Researcher: The target is a DUF3846 domain-containing protein from Micrococcaceae.

Target sequence: MIRKCIALVVPARLGEDVTARSLDVRYGTLQALYGPRDCIVRGDWQAYLRADNGGNLGPNLRAMQLLHETGLYLPEVAGNALFLGSTEHGWATDAPEHLIRLAERLFDMRLVAVELV

Starting minibinder: NELAREARRLFADDPEVELLRVETVEDDGRPHTRFTFRLNVNGRVRVKTKILPARFPLSISLLYAKERVRVWVERLR

Computed backbone of the complex, before any changes:
Amino acid sequence: MIRKCIALVVPARLGEDVTARSLDVRYGTLQALYGPRDCIVRGDWQAYLRADNGGNLGPNLRAMQLLHETGLYLPEVAGNALFLGSTEHGWATDAPEHLIRLAERLFDMRLVAVELV
Amino acid sequence: NELAREARRLFADDPEVELLRVETVEDDGRPHTRFTFRLNVNGRVRVKTKILPARFPLSISLLYAKERVRVWVERLR
Repeated sequence: MIRKCIALVVPARLGEDVTARSLDVRYGTLQALYGPRDCIVRGDWQAYLRADNGGNLGPNLRAMQLLHETGLYLPEVAGNALFLGSTEHGWATDAPEHLIRLAERLFDMRLVAVELV
Repeated sequence: NELAREARRLFADDPEVELLRVETVEDDGRPHTRFTFRLNVNGRVRVKTKILPARFPLSISLLYAKERVRVWVERLR
């Protein structure tokens, strides 16, 4: 069963764009696409960061900036990062608009949801 | 000021990039550093800014500024 949510996708490589994408958020699908993840829950959103120190992709400067601006500093954020909303019960849901707006401001961009096949 | 000195040194020898200003600004009640660059790539001139939290470690801020400028320059080519 496919369950899609709008995710804020923050690539580690600064040359790759930050996007808002509709992704299948079933655990096995996310792990296959983005690798092993640790999850951080912060109110109405949650962040999925790589548990294996990001492989060979290096530090994720934009994810570090975004987390810092929300009050959380993680000096070892490496590799691709994924942000989703969190329901009251902790389930993944669409990234909240306030997080999308913050990313747009921090990264000087507009984020339009992009459907993935 | 140490960040400003190191940033000026970092870009001093790049003819495509001029660091115009490094300023402390306040955003949401917290101090931030604003970098202002003039880029000149193949006659294409752009002024770009990047604002970072002032409490970022020096090395992270310099890496971010360096990488931000590198990507801007590449996209102008």

Modeller: All structures and binding effects here come from computation rather than measurement.

Researcher: The first round is p.Asp27Val, in the binder's first strand, where Asp27 forms a salt bridge with target Arg105. What happens?

Modeller: The swap is computed to be favorable, and this variant becomes the parent for further swaps. Val27 only grazes Arg105, but binder Asp28 now forms a salt bridge with it, which may make the charge at position 27 dispensable.

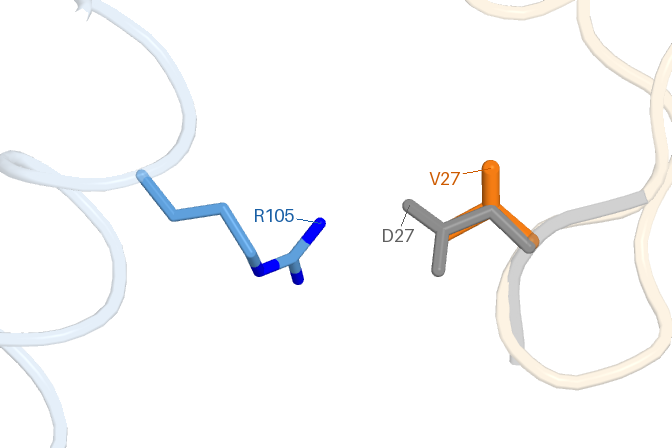
Binder swap p.Asp27Val beside target Arg105, with the old side chain gray, the new one orange and the target blue. Only one of the repeated predictions is pictured each time, with dashes for its possible hydrogen bonds; only those that persist from model to model count as bonds in the text.

Researcher: What about p.Arg68Met with p.Val71Gln, in the binder's second helix? Arg68 sits near the like charge of target Arg62, and Val71 rests against target Leu14 and Gly15.

Modeller: The predicted effect is strongly negative, so the parent stays. Met68 brushes Leu14, and Gln71 keeps Leu14 but loses Gly15. Despite new contacts elsewhere, binder Arg75 also loses its hydrogen bond to the Gly15 backbone. A longer, polar residue may fit position 71 poorly, though neither swap is isolated.

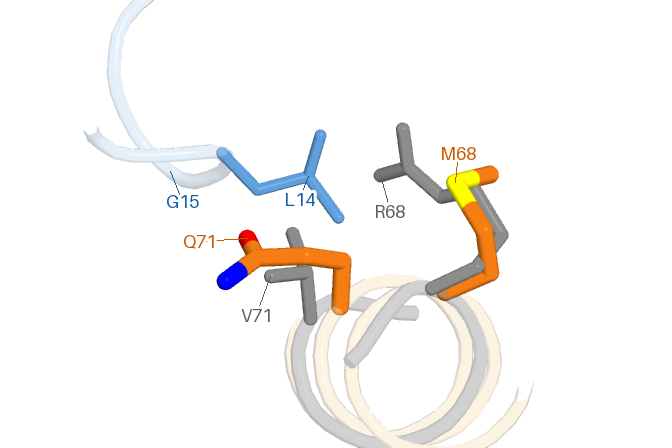
Swaps p.Arg68Met and p.Val71Gln near target Leu14 and Gly15.

Researcher: Next come p.Asp28Gln and p.Tyr64Leu. The binder's loop residue Asp28 pairs with target Arg105, while its helical Tyr64 lies against target Leu14, Leu61 and Gln65, hydrogen bonding to Gln65.

Modeller: This variant is predicted to bind far more weakly. It has no reliable modelled placement, so its contacts are unknown. Losing either the salt bridge or the aromatic ring could be responsible.

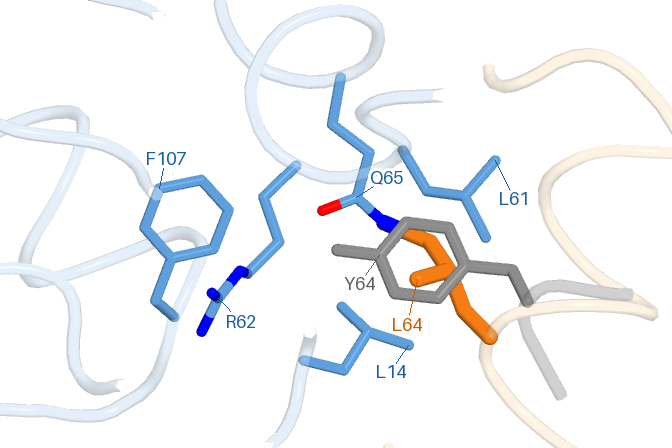
Swap p.Tyr64Leu among target Leu14, Leu61, Arg62, Gln65 and Phe107.

Researcher: And p.Pro53Lys? Pro53, in the binder's third strand, leans on target His68.

Modeller: It is computed to be highly unfavorable, and no dependable complex emerges. Proline's compact ring may fit His68 and restrain the backbone in a way that flexible lysine cannot.

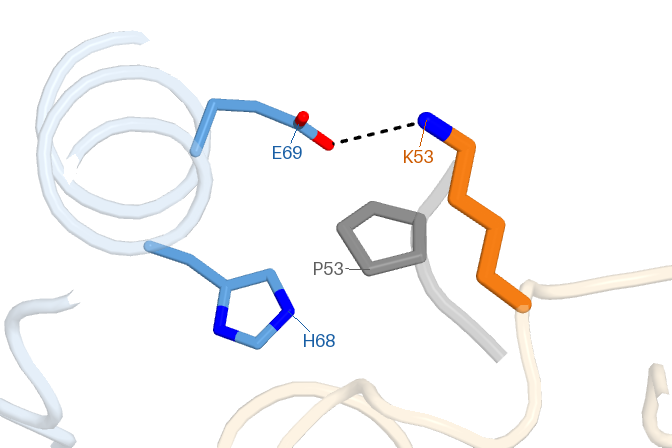
Swap p.Pro53Lys beside target His68 and Glu69.

Researcher: In the same strand, Leu52 makes only glancing contact with target Gln65. How does p.Leu52His fare?

Modeller: Binding is predicted to be much weaker, with the binder's position left uncertain. That slight contact doesn't explain the result; perhaps leucine supports the binder's own fold.

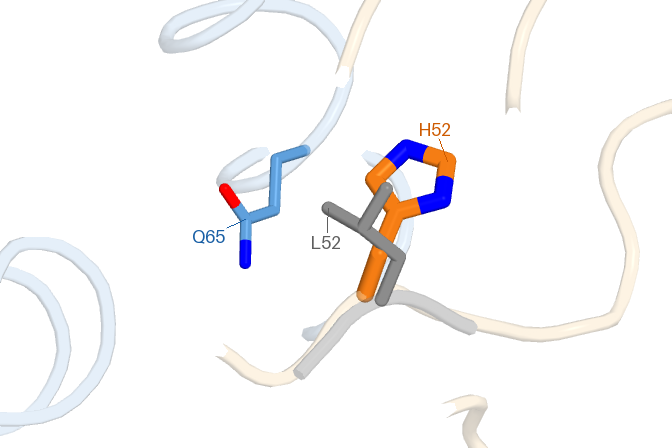
Swap p.Leu52His, laid onto the parent's pose, near target Gln65.

Researcher: What does p.Leu63Val do? Leu63 reaches from the binder's second helix to target Leu61.

Modeller: Its predicted effect is sharply negative. The bound arrangement is unresolved, but valine is shorter and branches next to the backbone, so it may both fall short of Leu61 and suit the helix less well.

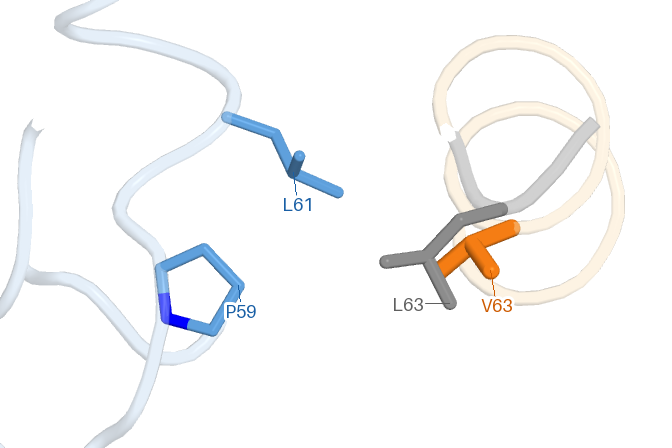
Swap p.Leu63Val near target Pro59 and Leu61.

Researcher: Then p.Lys50Ile, in the third strand, where Lys50 donates a hydrogen bond to the backbone of target Leu106.

Modeller: That is computed to be very unfavorable, with no trustworthy binding geometry. Isoleucine's side chain cannot donate a hydrogen bond, so the binder probably loses a polar anchor.

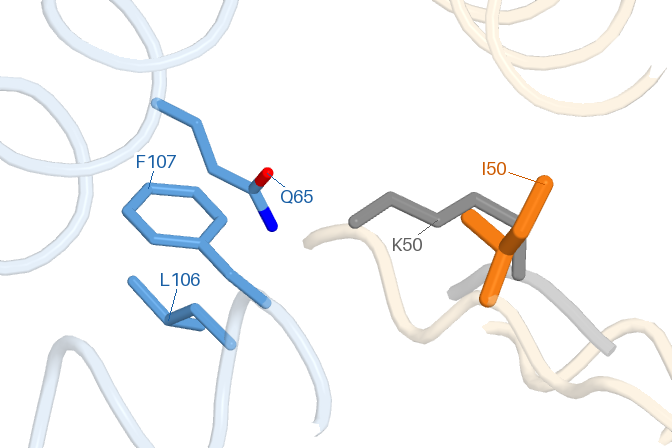
Swap p.Lys50Ile with target Gln65, Leu106 and Phe107.

Researcher: What about p.Tyr64Leu alone? It replaces the ring that touches target Leu14, Leu61 and Gln65 and hydrogen bonds to Gln65.

Modeller: The variant is predicted to bind far more weakly and cannot be placed with confidence. This swap is therefore damaging even with binder Asp28 intact. Hydrophobicity alone seems a poor substitute for tyrosine's broad ring and hydroxyl.

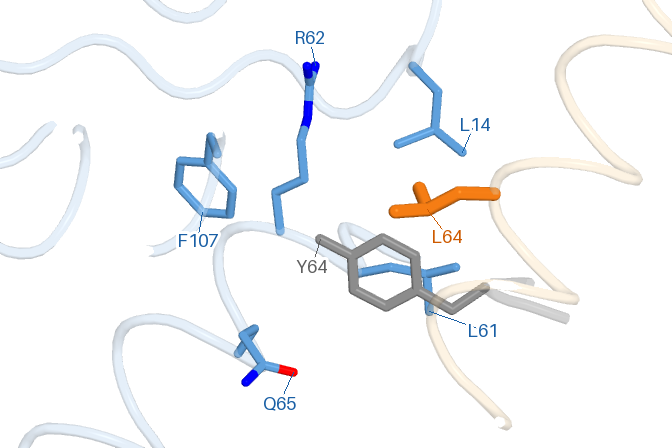
Swap p.Tyr64Leu facing target Leu14, Leu61, Arg62, Gln65 and Phe107.

Researcher: This round pairs p.Pro53Asn with p.Tyr64His. Pro53 meets target His68, and Tyr64 spans target Leu14, Leu61 and Gln65.

Modeller: The predicted effect is strongly negative, and the new contacts cannot be read reliably. Histidine is aromatic but smaller and more polar than tyrosine, while asparagine lacks proline's rigidity. Either could matter.

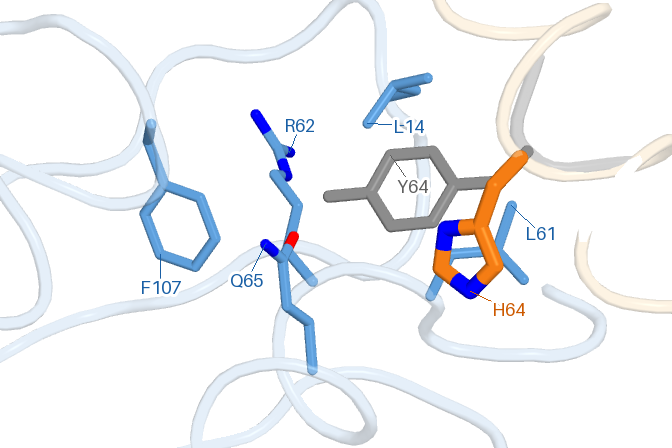
Swap p.Tyr64His, laid onto the parent's pose, near target Leu14, Leu61 and Gln65.

Researcher: And p.Asp28Leu, at the binder's salt bridge with target Arg105?

Modeller: It is computed to be markedly unfavorable. Leu28 merely skims target Leu102, and the bridge is gone. Binder Arg30 also loses its salt bridge with target Glu69, although binder Pro53 gains contact with target Gln65. The lost charge pairs are the likely cost.

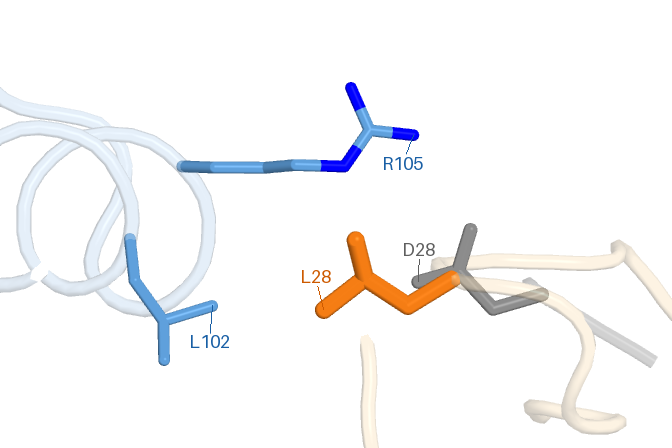
Swap p.Asp28Leu beside target Leu102 and Arg105.

Researcher: Next are p.Arg55Glu and p.Leu58Ile. The binder's loop residue Arg55 hardly reaches target His68, and Leu58, in its second helix, has no persistent target contact.

Modeller: This variant is predicted to bind more tightly and becomes the parent. Glu55 lies against His68 and hydrogen bonds to it, while binder Lys50 gains a hydrogen bond to target Gln65. Ile58 still lacks a steady contact. Glutamate's ability to accept a bond from histidine is a plausible reason, but the swaps aren't separated.

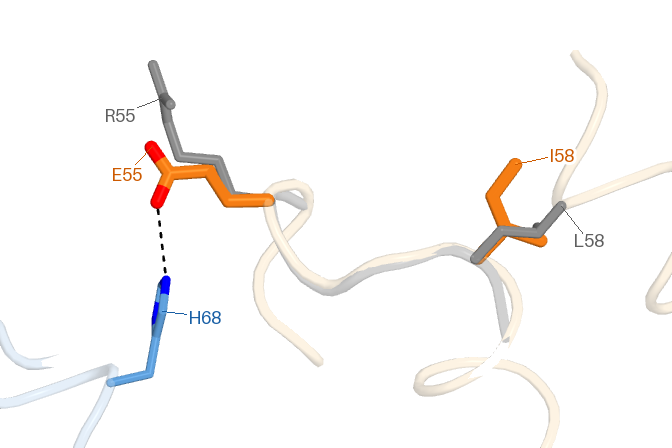
Swaps p.Arg55Glu and p.Leu58Ile, shown with target His68.

Researcher: What follows from p.Glu55His with p.Val71Ile? Glu55 has that bond to target His68, and Val71 sits against target Leu14 and Gly15.

Modeller: The predicted effect is negative. His55 loses the hydrogen bond and scarcely meets His68, and Ile71 retains Leu14 without Gly15. Either loss might outweigh the gains elsewhere, which include binder Phe56 reaching target Met64.

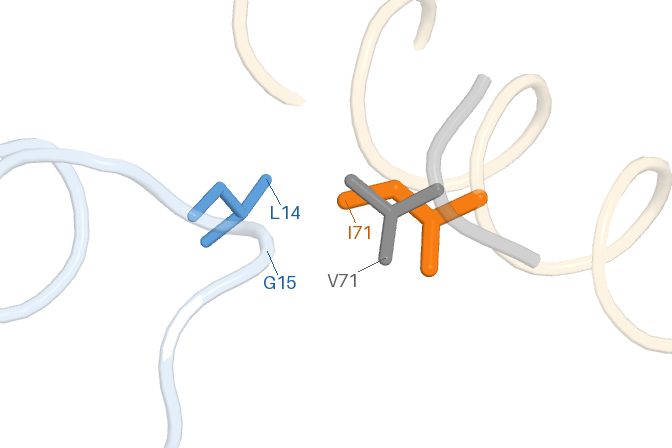
Swap p.Val71Ile near target Leu14 and Gly15.

Researcher: Now p.Arg30Gln with p.Tyr64Ile. Arg30, in the binder's second strand, forms a salt bridge with target Glu69 and bonds to its backbone. Tyr64 contacts target Leu14, Leu61, Arg62 and Gln65.

Modeller: Together they are computed to be highly unfavorable, leaving no credible docked arrangement. Isoleucine probably shares leucine's shortcomings at position 64, and removing the charge at position 30 may add to the cost.

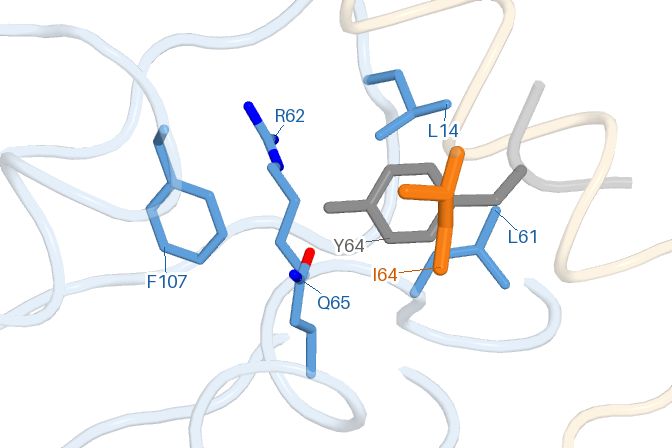
Swap p.Tyr64Ile among target Leu14, Leu61, Arg62, Gln65 and Phe107.

Researcher: How about p.Val71Tyr alone, where valine nestles against target Leu14 and Gly15?

Modeller: The design is predicted to bind much more weakly, and its placement is uncertain. Glycine lets a small side chain approach the target's backbone closely, so tyrosine may be too bulky. That fits the lost Gly15 contact with glutamine and isoleucine.

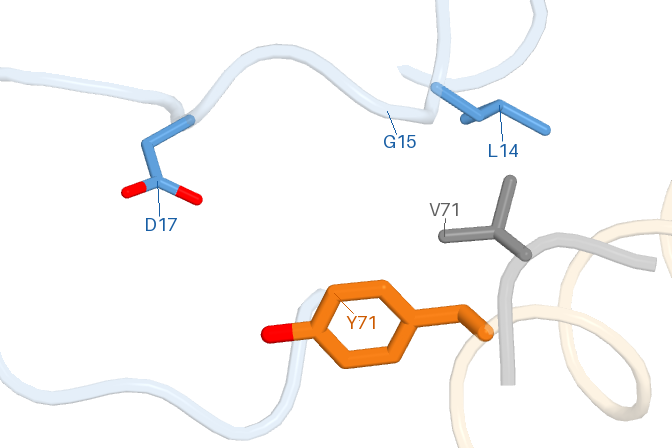
Swap p.Val71Tyr beside target Leu14, Gly15 and Asp17.

Researcher: What of p.Thr49Ser with p.Arg68Leu? Thr49, in the binder's third strand, has no lasting target contact, and Arg68 lies near target Arg62.

Modeller: The predicted effect is positive, and both swaps pass into the parent. Ser49 has no steady contact either, and Leu68 lightly touches target Leu14. Binder Glu55 gains contact with target Tyr73, and binder Phe56 with target Met64 and Leu74. Relief of charge repulsion may help, though neither swap is isolated. Methionine also removed that charge earlier, where the accompanying Gln71 may have masked a benefit.

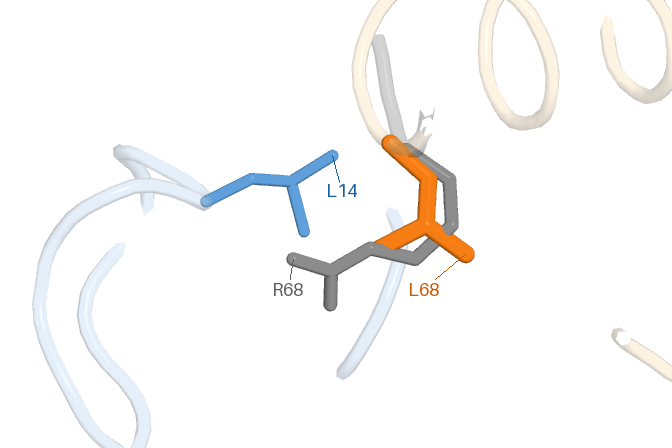
Swap p.Arg68Leu near target Leu14.

Researcher: And p.His32Tyr? His32, in the binder's second strand, hydrogen bonds to target Glu69.

Modeller: The swap is computed to be unfavorable. Tyr32 keeps the bond and also presses against Glu69. However, binder Glu55 gives up target Tyr73, binder Phe56 trades target Leu74 for Tyr73, and binder Ile60 loses target Met64. The larger ring may shift the surrounding interface.

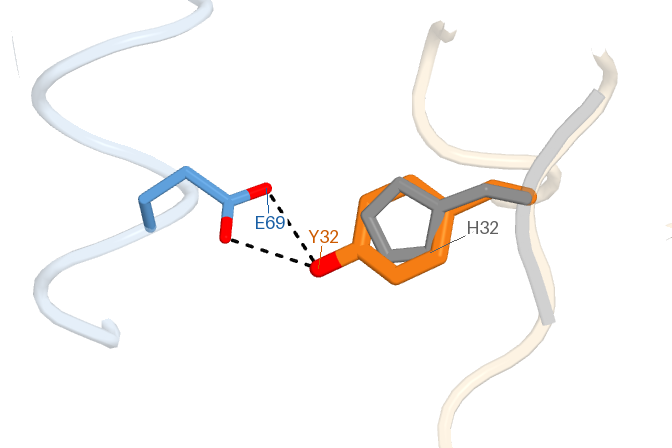
Swap p.His32Tyr beside target Glu69.

Researcher: Next, p.Pro53His with p.Glu55Ile. Both original residues touch target His68, and Glu55 also hydrogen bonds to it and contacts target Tyr73.

Modeller: Predicted binding is far weaker. His53 lies against target Glu69 instead, Ile55 keeps only Tyr73, and binder Phe56 loses target Leu74. Neither swapped position holds His68 any longer, which probably contributes.

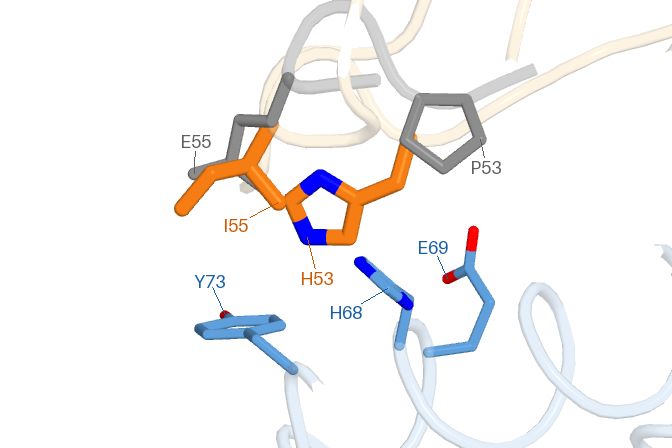
Swaps p.Pro53His and p.Glu55Ile with target His68, Glu69 and Tyr73.

Researcher: What does p.Tyr64Leu do in this parent, where Tyr64 rests on target Leu14, Leu61, Arg62 and Gln65 and bonds to Gln65?

Modeller: The predicted effect is again strongly negative, with no well-defined complex. The swaps accumulated elsewhere apparently cannot make up for the missing ring and hydroxyl.

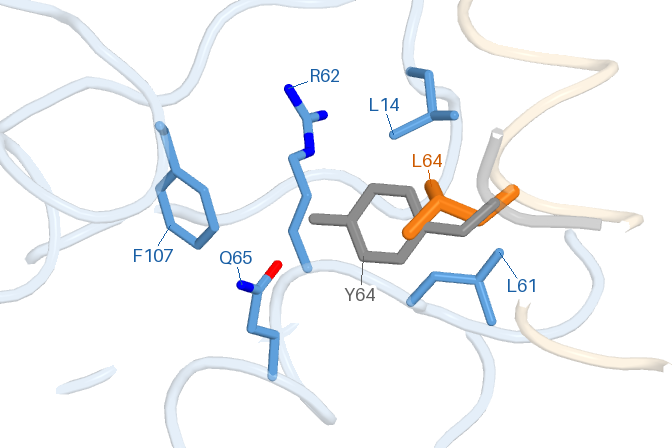
Swap p.Tyr64Leu near target Leu14, Leu61, Arg62, Gln65 and Phe107.

Researcher: Which design comes out best overall?

Modeller: The one carrying p.Asp27Val, p.Thr49Ser, p.Arg55Glu, p.Leu58Ile and p.Arg68Leu. It is predicted to bind far more tightly than the start, with a confidently modelled interface.

Its sequence is: NELAREARRLFADDPEVELLRVETVEVDGRPHTRFTFRLNVNGRVRVKSKILPAEFPISISLLYAKELVRVWVERLR

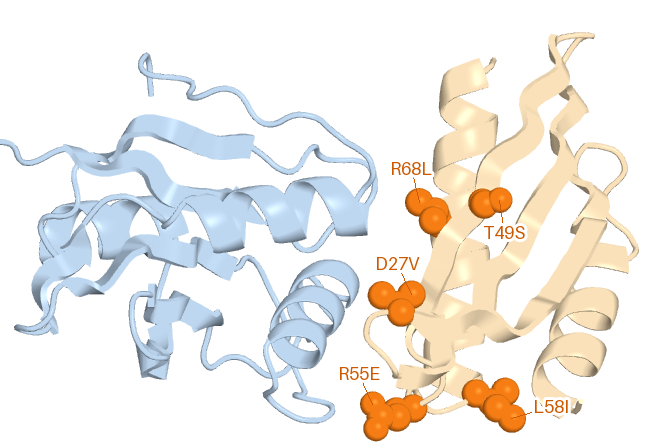
The final complex, with the target pale blue, the binder pale orange and side chains that differ from the start as orange spheres.

Researcher: So what does this target want from a binder?

Modeller: The predictions favor a helix with closely fitted side chains: Tyr64 across target Leu14, Leu61, Arg62 and Gln65, Leu63 against target Leu61, and a small Val71 beside target Gly15. Around target His68, they favor binder Pro53 and a hydrogen bond acceptor such as Glu55, although position 55 only changes in paired swaps.

They also favor polar anchors: acidic Asp28 for target Arg105, Lys50 for target Gln65 and the Leu106 backbone, and His32 over tyrosine for target Glu69. Binder Arg30, Phe56, Ile60 and Arg75 make modelled contacts too, but their individual worth is untested.

The predictions argue against shrinking binder positions 63 or 64, enlarging 71, replacing Pro53, putting histidine at 52, or making 28 or 50 hydrophobic. More tentatively, they favor keeping positive charge away from target Arg62.